Client: The target is a RelE/ParE family toxin of a type II toxin-antitoxin system from Alphaproteobacteria.

Target sequence: MTKRYRTTREAENDIIRLYLEGYERFGPNQADVYAAGLIAAIEMLAEHPTMVRERRELKPPVRIHRYGSHVIVYMIEDQGIAILRVRYGRENWSGDPLGRRNT

Starting nanobody, numbered sequentially: QVQLVESGGGLVQAGGSLRLSCAASGFTSRIFSMHWYRQAPGKEREWVAAIAVDFDRTHYADSVKGRFTISRDNAKNTVYLQMNSLKPEDTAVYYCNVVAILGRGTGETYWGQGTQVTVSA

Co-folded model of the target and the binder:
């Protein structure tokens, strides 16, 4: 069954890292609840892709949705959305939304 | 409903191997990740390994890195833990844990009942 979103390798690494950090800092129950809520937020974005405006001033243009202490960086594709990164919300993601130098 | 059934535990001598399985059934929503945890008598439950279903990526606790391998059957919701070079310190009840996305945008975690692994000196 085709899912309504995909994750880049970088986004997958981001999600796994935040989950493992949560386990270390807050224990398995809180880490599981946070991770499950993050997944639910991603599914909501996939169901309503345009509810968050595109930031055309960013390079590349992306959509930014805050979840807890993180932000979800995504874009719309023909068959759903692509989750590009999950950044810690206090990072300077607006200057470098994908976590690398802009081109 | 939802069931997580672990199997493959038992008694083994130090240096030996065991393969645990966790069969997940009854899920109507998408599974995001599958995990193994363990709990030794008198100790807190600790995380052992994880596999993210969508991208087949694995992660391990430092204490098992190089000895344990988590994997899954792509056609089924079954996760495995291959445990090699077992030590008495690996003695514990091993639990399967699944993070799933339920309808209406909520996430939920599920736990199995556990399978005993005993490693004798």
């Amino acid at each position: 069954m085709t899912k309504r979103y995909r994750t880049t390798r970088e986004a997958e690494n981001d999600i796994i890292r935040l989950y493992l950090e949560g386990y270390e800092r807050f224990g398995p129950n809180q880490a599981d609840v946070y991770a499950a809520g993050l997944i639910a937020a991603i599914e909501m974005l996939a169901e309503h892709p345009t509810m968050v405006r595109e930031r055309r001033e960013l390079k590349p243009p992306v959509r930014i949705h805050r979840y807890g202490s993180h932000v979800i960086v995504y874009m719309i594709e023909d068959q759903g959305i692509a989750i590009l990164r999950v950044r810690y919300g206090r990072e300077n993601w607006s200057g470098d939304p994908l976590g690398r130098r802009n081109t | 409903q939802v069931q997580l059934v672990e199997s493959g535990g038992g008694l083994v001598q130090a240096g030996g191997s065991l393969r645990l399985s966790c069969a997940a059934s009854g899920f109507t929503s998408r599974i995001f990740s599958m995990h193994w945890y363990r709990q030794a008598p008198g100790k807190e439950r600790e995380w052992v390994a994880a596999i993210a279903v969508d991208f087949d990526r694995t992660h391990y606790a430092d204490s098992v890195k190089g000895r344990f391998t988590i994997s899954r059957d792509n056609a089924k919701n079954t996760v495995y833990l291959q445990m090699n070079s077992l030590k008495p310190e690996d003695t514990a009840v091993y639990y399967c844990n699944v993070v799933a996305i339920l309808g209406r945008g909520t996430g939920e975690t599920y736990w199995g009942q556990g399978t005993q692994v005993t490693v004798s000196a």

Consultant: All structures and outcomes here are computed rather than measured, with each change judged by its predicted interface.

Client: What does F32I+D54Y do to the nanobody?

Consultant: The modelled interface deteriorates. Neither the start nor this variant, altered in CDR1 and CDR2, docks convincingly, so contacts cannot explain why.

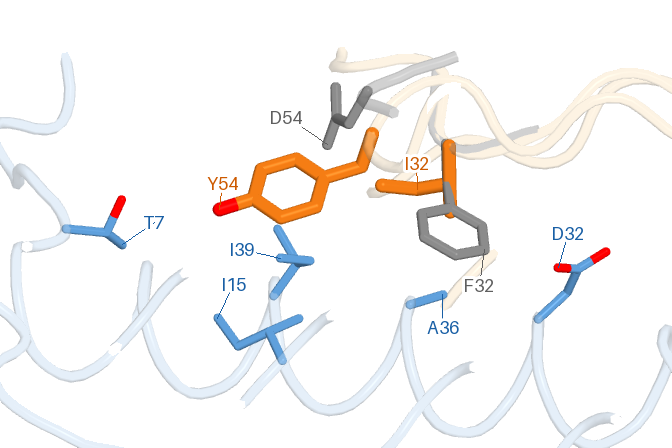
F32I+D54Y near target I15, D32 and I39, with old side chains gray, new ones orange and target residues blue. The close-ups each come from a single predicted structure, whose polar contacts are dashed; the text follows the consensus of the predictions, so the two can differ.

Client: And F32I+N97L?

Consultant: Again the modelled interface deteriorates. Pairing the smaller CDR1 side chain with a nonpolar one in CDR3 leaves the placement uncertain.

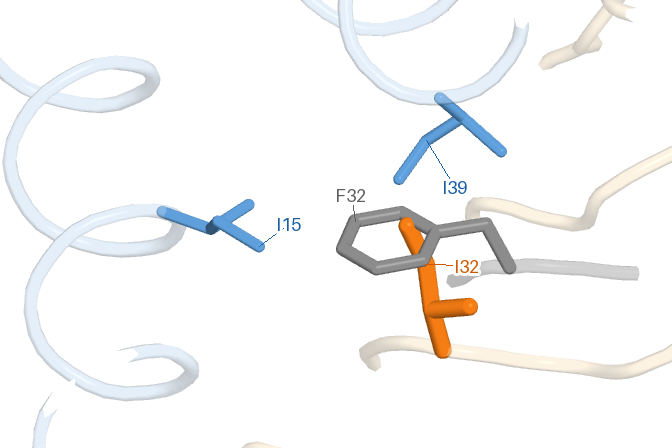
F32I beside target I15 and I39.

Client: What about F55L+I101K?

Consultant: It deteriorates too. CDR2 loses a ring and CDR3 gains a charge, with no reliable contacts to interpret. The start remains the baseline.

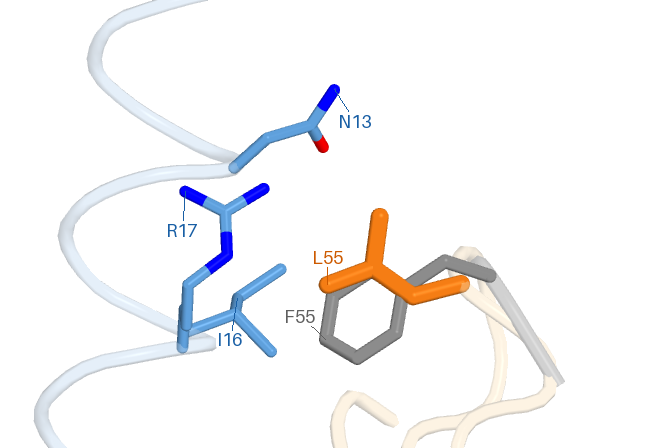
F55L near target N13, I16 and R17.

Client: How does D54M+I101L+G107A fare?

Consultant: The modelled interface improves, and a credible pose emerges. In CDR2, M54 rests on target I39. In CDR3, L101 meets target A36, I39 and A40, while A107 touches A36. This nonpolar helical surface plausibly suits methionine better than aspartate, though the three changes share the credit. They form the new baseline.

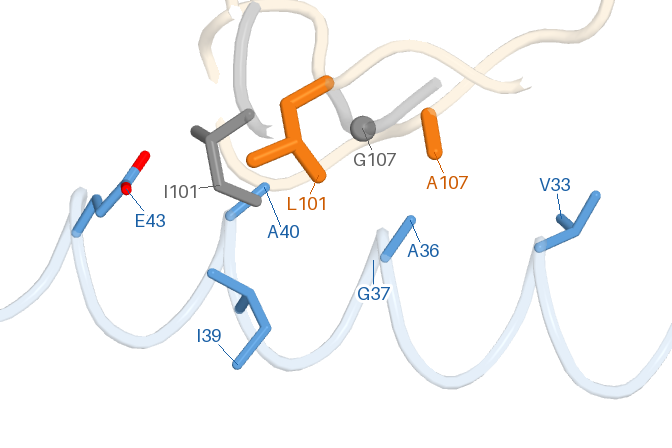
I101L+G107A by target V33, A36, I39 and A40.

Client: Next, S33I+A52F+F55Y?

Consultant: This step improves the modelled interface and shifts the pose. Binder position 33 trades a hydrogen bond to target D32 for packing against Y19. F52 spans target I16, Y19 and L20, where alanine reached only Y19, so greater hydrophobic coverage may help. Position 55 moves from target I15, Y19 and A35 to E12, I15 and I16. Binder H35 switches its hydrogen bond from target D32 to Y19, and binder Y37 gains one to Y23. All three changes carry forward.

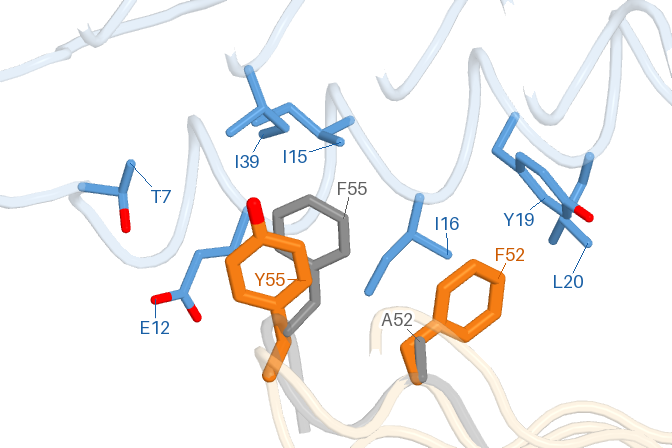
F55Y+A52F near target E12, I15, I16, Y19 and L20.

Client: What happens with L101F+G105W?

Consultant: The modelled interface deteriorates sharply, leaving no dependable pose. L101 lay against target A36 and I39, while G105 only grazed V33, A36, G37 and A40. Two large rings may crowd that helix.

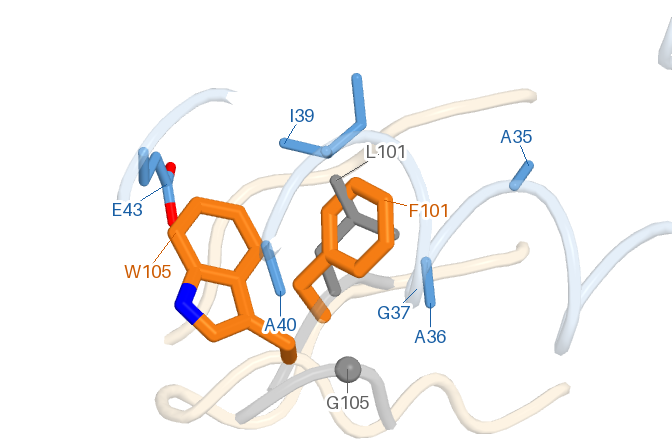
G105W+L101F by target A36, G37, I39 and A40.

Client: And Y55F+R57L+G105A?

Consultant: A large deterioration, and the docking becomes uncertain. In CDR2, R57 formed a salt bridge with target E12 and a hydrogen bond to N13, despite the like charge of R9 nearby. Leucine can make neither. That could matter, but Y55 also loses its hydroxyl and G105 gains a methyl.

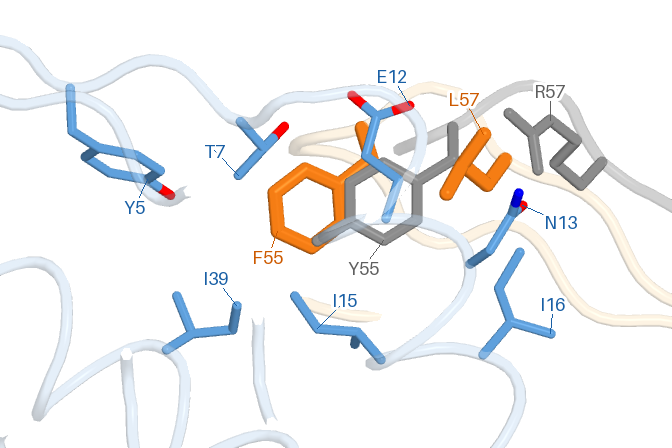
Y55F+R57L near target E12, N13, I15 and I16.

Client: What comes of F32V+T109V?

Consultant: The modelled interface improves greatly, and the pose moves again. Binder F32 lay on target Y19 and A35, whereas V32 sits on I39. In CDR3, T109's hydrogen bond to target D32 gives way to packing by valine. Binder I33 leaves target Y19 for A35 and I39, and binder H35 regains its bond to target D32, although Y37 loses its bond to target Y23. The smaller side chain at 32 may let CDR1 settle differently, but neither change is isolated. This becomes the baseline.

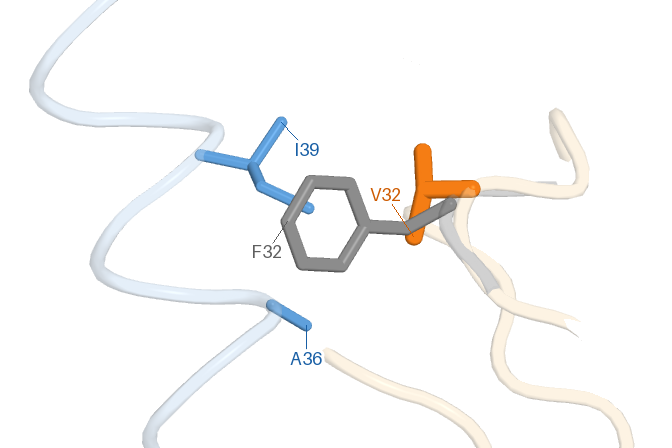
F32V beside target A36 and I39.

Client: How about R30W+I33N+A107F?

Consultant: The modelled interface deteriorates badly, with no trustworthy placement. Binder R30 gives up its salt bridge to target E43, I33 turns polar beside target A35 and I39, and a ring replaces the methyl against target V33. Any of these could be responsible.

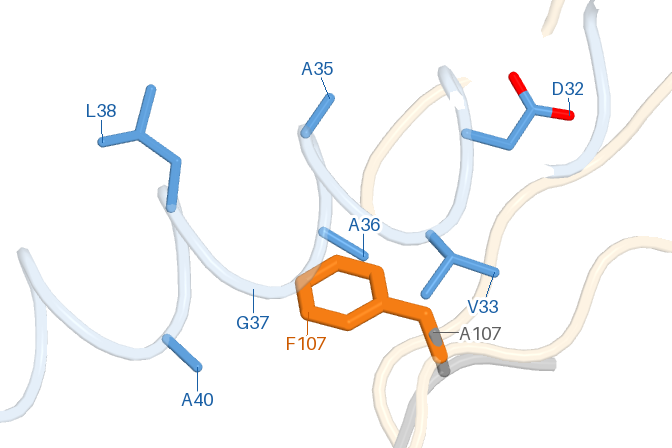
A107F near target D32, V33, A36 and G37.

Client: Y55T+L101G+V109I?

Consultant: Here it deteriorates steeply, and the pose is unresolved. Y55 covered target T7, E12 and I15, and L101 covered A36 and A40. Shortening both probably strips away packing, while position 109 grows beside target D32.

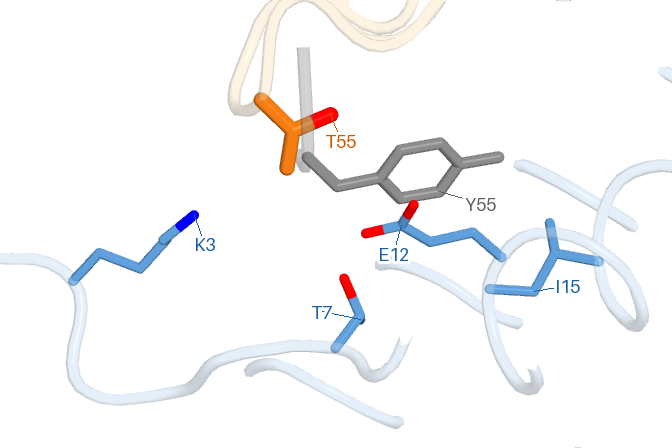
Y55T near target K3, T7, E12 and I15.

Client: What does R30K+R57M+N97H give?

Consultant: A severe deterioration, with no convincing pose. Lysine keeps the charge facing target E43 but has less reach. Methionine cannot replace R57's bonds to target E12 and N13, and histidine may not reproduce N97's hydrogen bond to target D32.

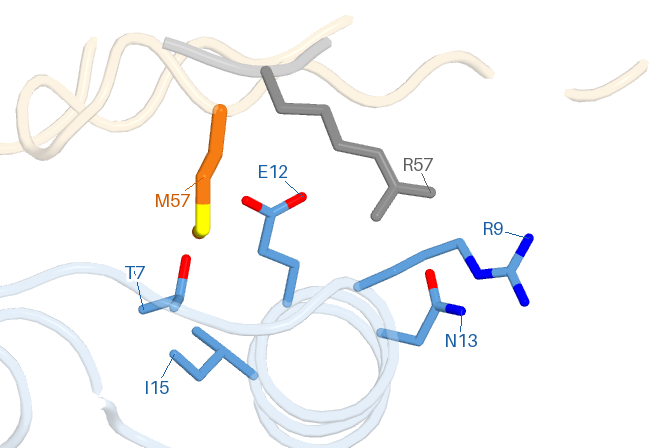
R57M by target R9, E12 and N13.

Client: And N97I+V99I, both in CDR3?

Consultant: The modelled interface deteriorates, though the nanobody stays docked. I97 only brushes target D32, where asparagine made a hydrogen bond, and I99 packs against D32 as valine did. Losing a polar partner for that carboxylate is the likelier cause.

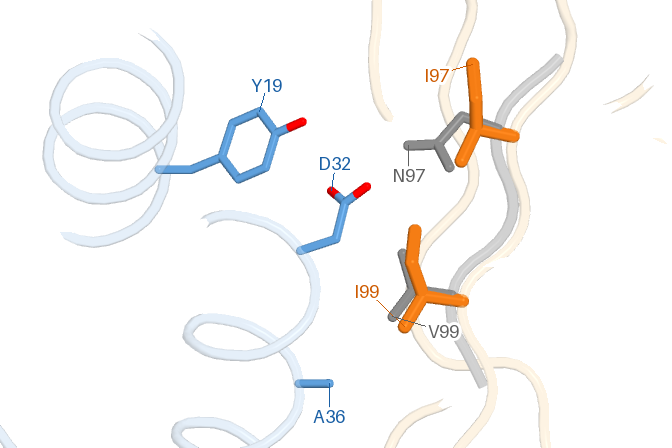
V99I+N97I near target Y19, D32 and A36.

Client: What about I33L+L101G+V109N?

Consultant: It deteriorates heavily, leaving the placement in doubt. Leucine reshapes the contact with target A35 and I39, glycine removes the side chain over A36 and A40, and asparagine replaces valine at target D32. Their effects cannot be separated.

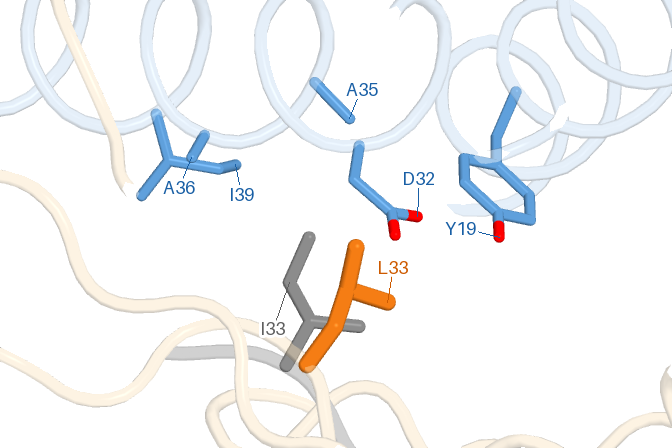
I33L beside target Y19, A35 and I39.

Client: How does V32I+L101F turn out?

Consultant: The deterioration is large, and no reliable pose remains. Both changes stay hydrophobic but add bulk, against target I39 and against A36 and A40 respectively. That suggests a snug fit along this helix.

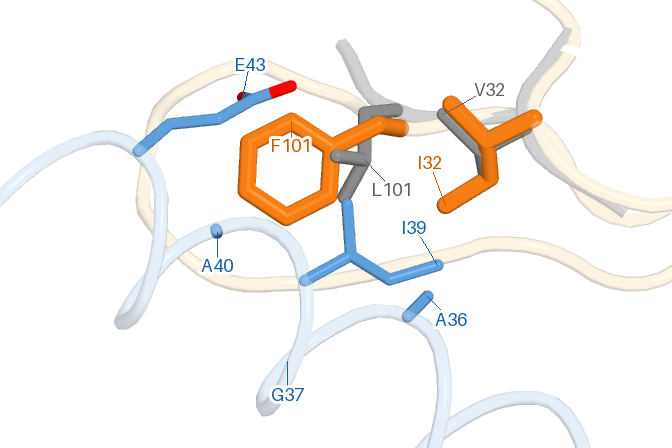
L101F+V32I by target A36, I39 and A40.

Client: And Y55R+V99L?

Consultant: The modelled interface deteriorates markedly, in a shifted pose. Position 55 leaves target T7, E12 and I15 for R6, bringing positive charges together. Position 99 moves from target D32 to A36 and I39. Binder I33 loses its packing, and H35 its bond to target Y19. Repulsion and disturbed packing may both contribute.

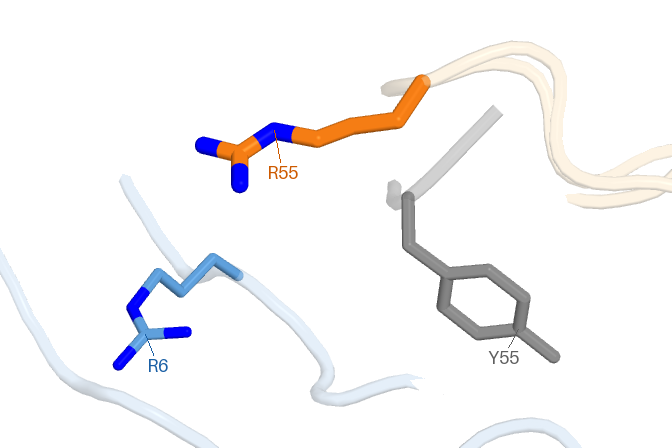
Y55R beside target R6.

Client: What follows from F52W+Y55G+V109L?

Consultant: A strong deterioration, without a credible pose. Tryptophan may overfill F52's place on target I15 and I16, glycine removes the neighbouring ring, and leucine enlarges the side chain at target D32.

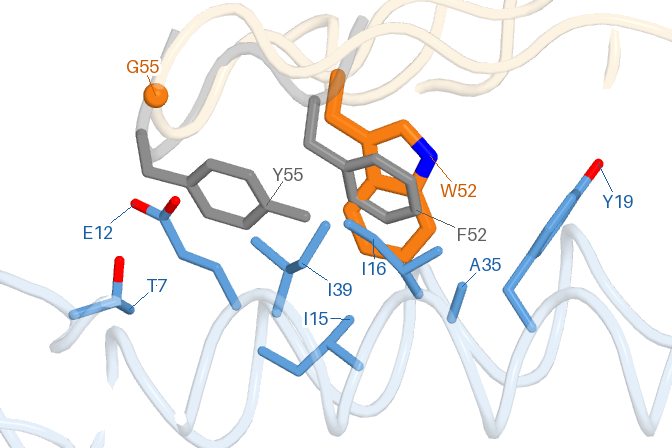
F52W+Y55G near target E12, I15, I16 and Y19.

Client: Which design is best overall?

Consultant: The baseline carrying F32V+S33I+A52F+D54M+F55Y+I101L+G107A+T109V. Its modelled interface is confident and greatly improved over the start.

Its sequence: QVQLVESGGGLVQAGGSLRLSCAASGFTSRIVIMHWYRQAPGKEREWVAAIFVMYDRTHYADSVKGRFTISRDNAKNTVYLQMNSLKPEDTAVYYCNVVALLGRGTAEVYWGQGTQVTVSA

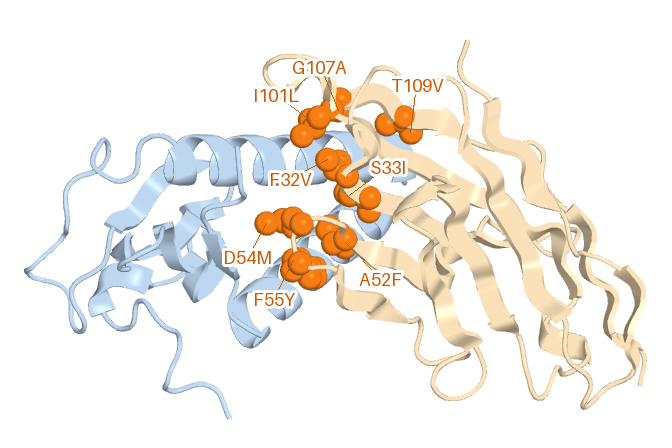
The final complex, target pale blue and binder pale orange, with side chains that differ from the start as orange spheres.

Client: What does this target want from a binder?

Consultant: The predictions favor compact aliphatic side chains along the target helix from V33 to I42, supplied by binder V32, I33, L101 and A107, with flexible M54 reaching target Y5, I39 and I42. They favor aromatics at binder 52 and 55 around target I15, while framework Y37, W47 and W111 cover target L20, Y23 and P28.

Target D32 takes hydrogen bonds from binder H35 and N97, flanked by valines at 99 and 109. Binder R30 and R57 pair with target E43 and E12.

Since changes come in groups, the warnings apply to combinations. The predictions disfavor those that add bulk at binder 32, 101 or 107, strip the side chain at 55 or 101, remove partners for the target's acidic residues, or put a positive charge at 55.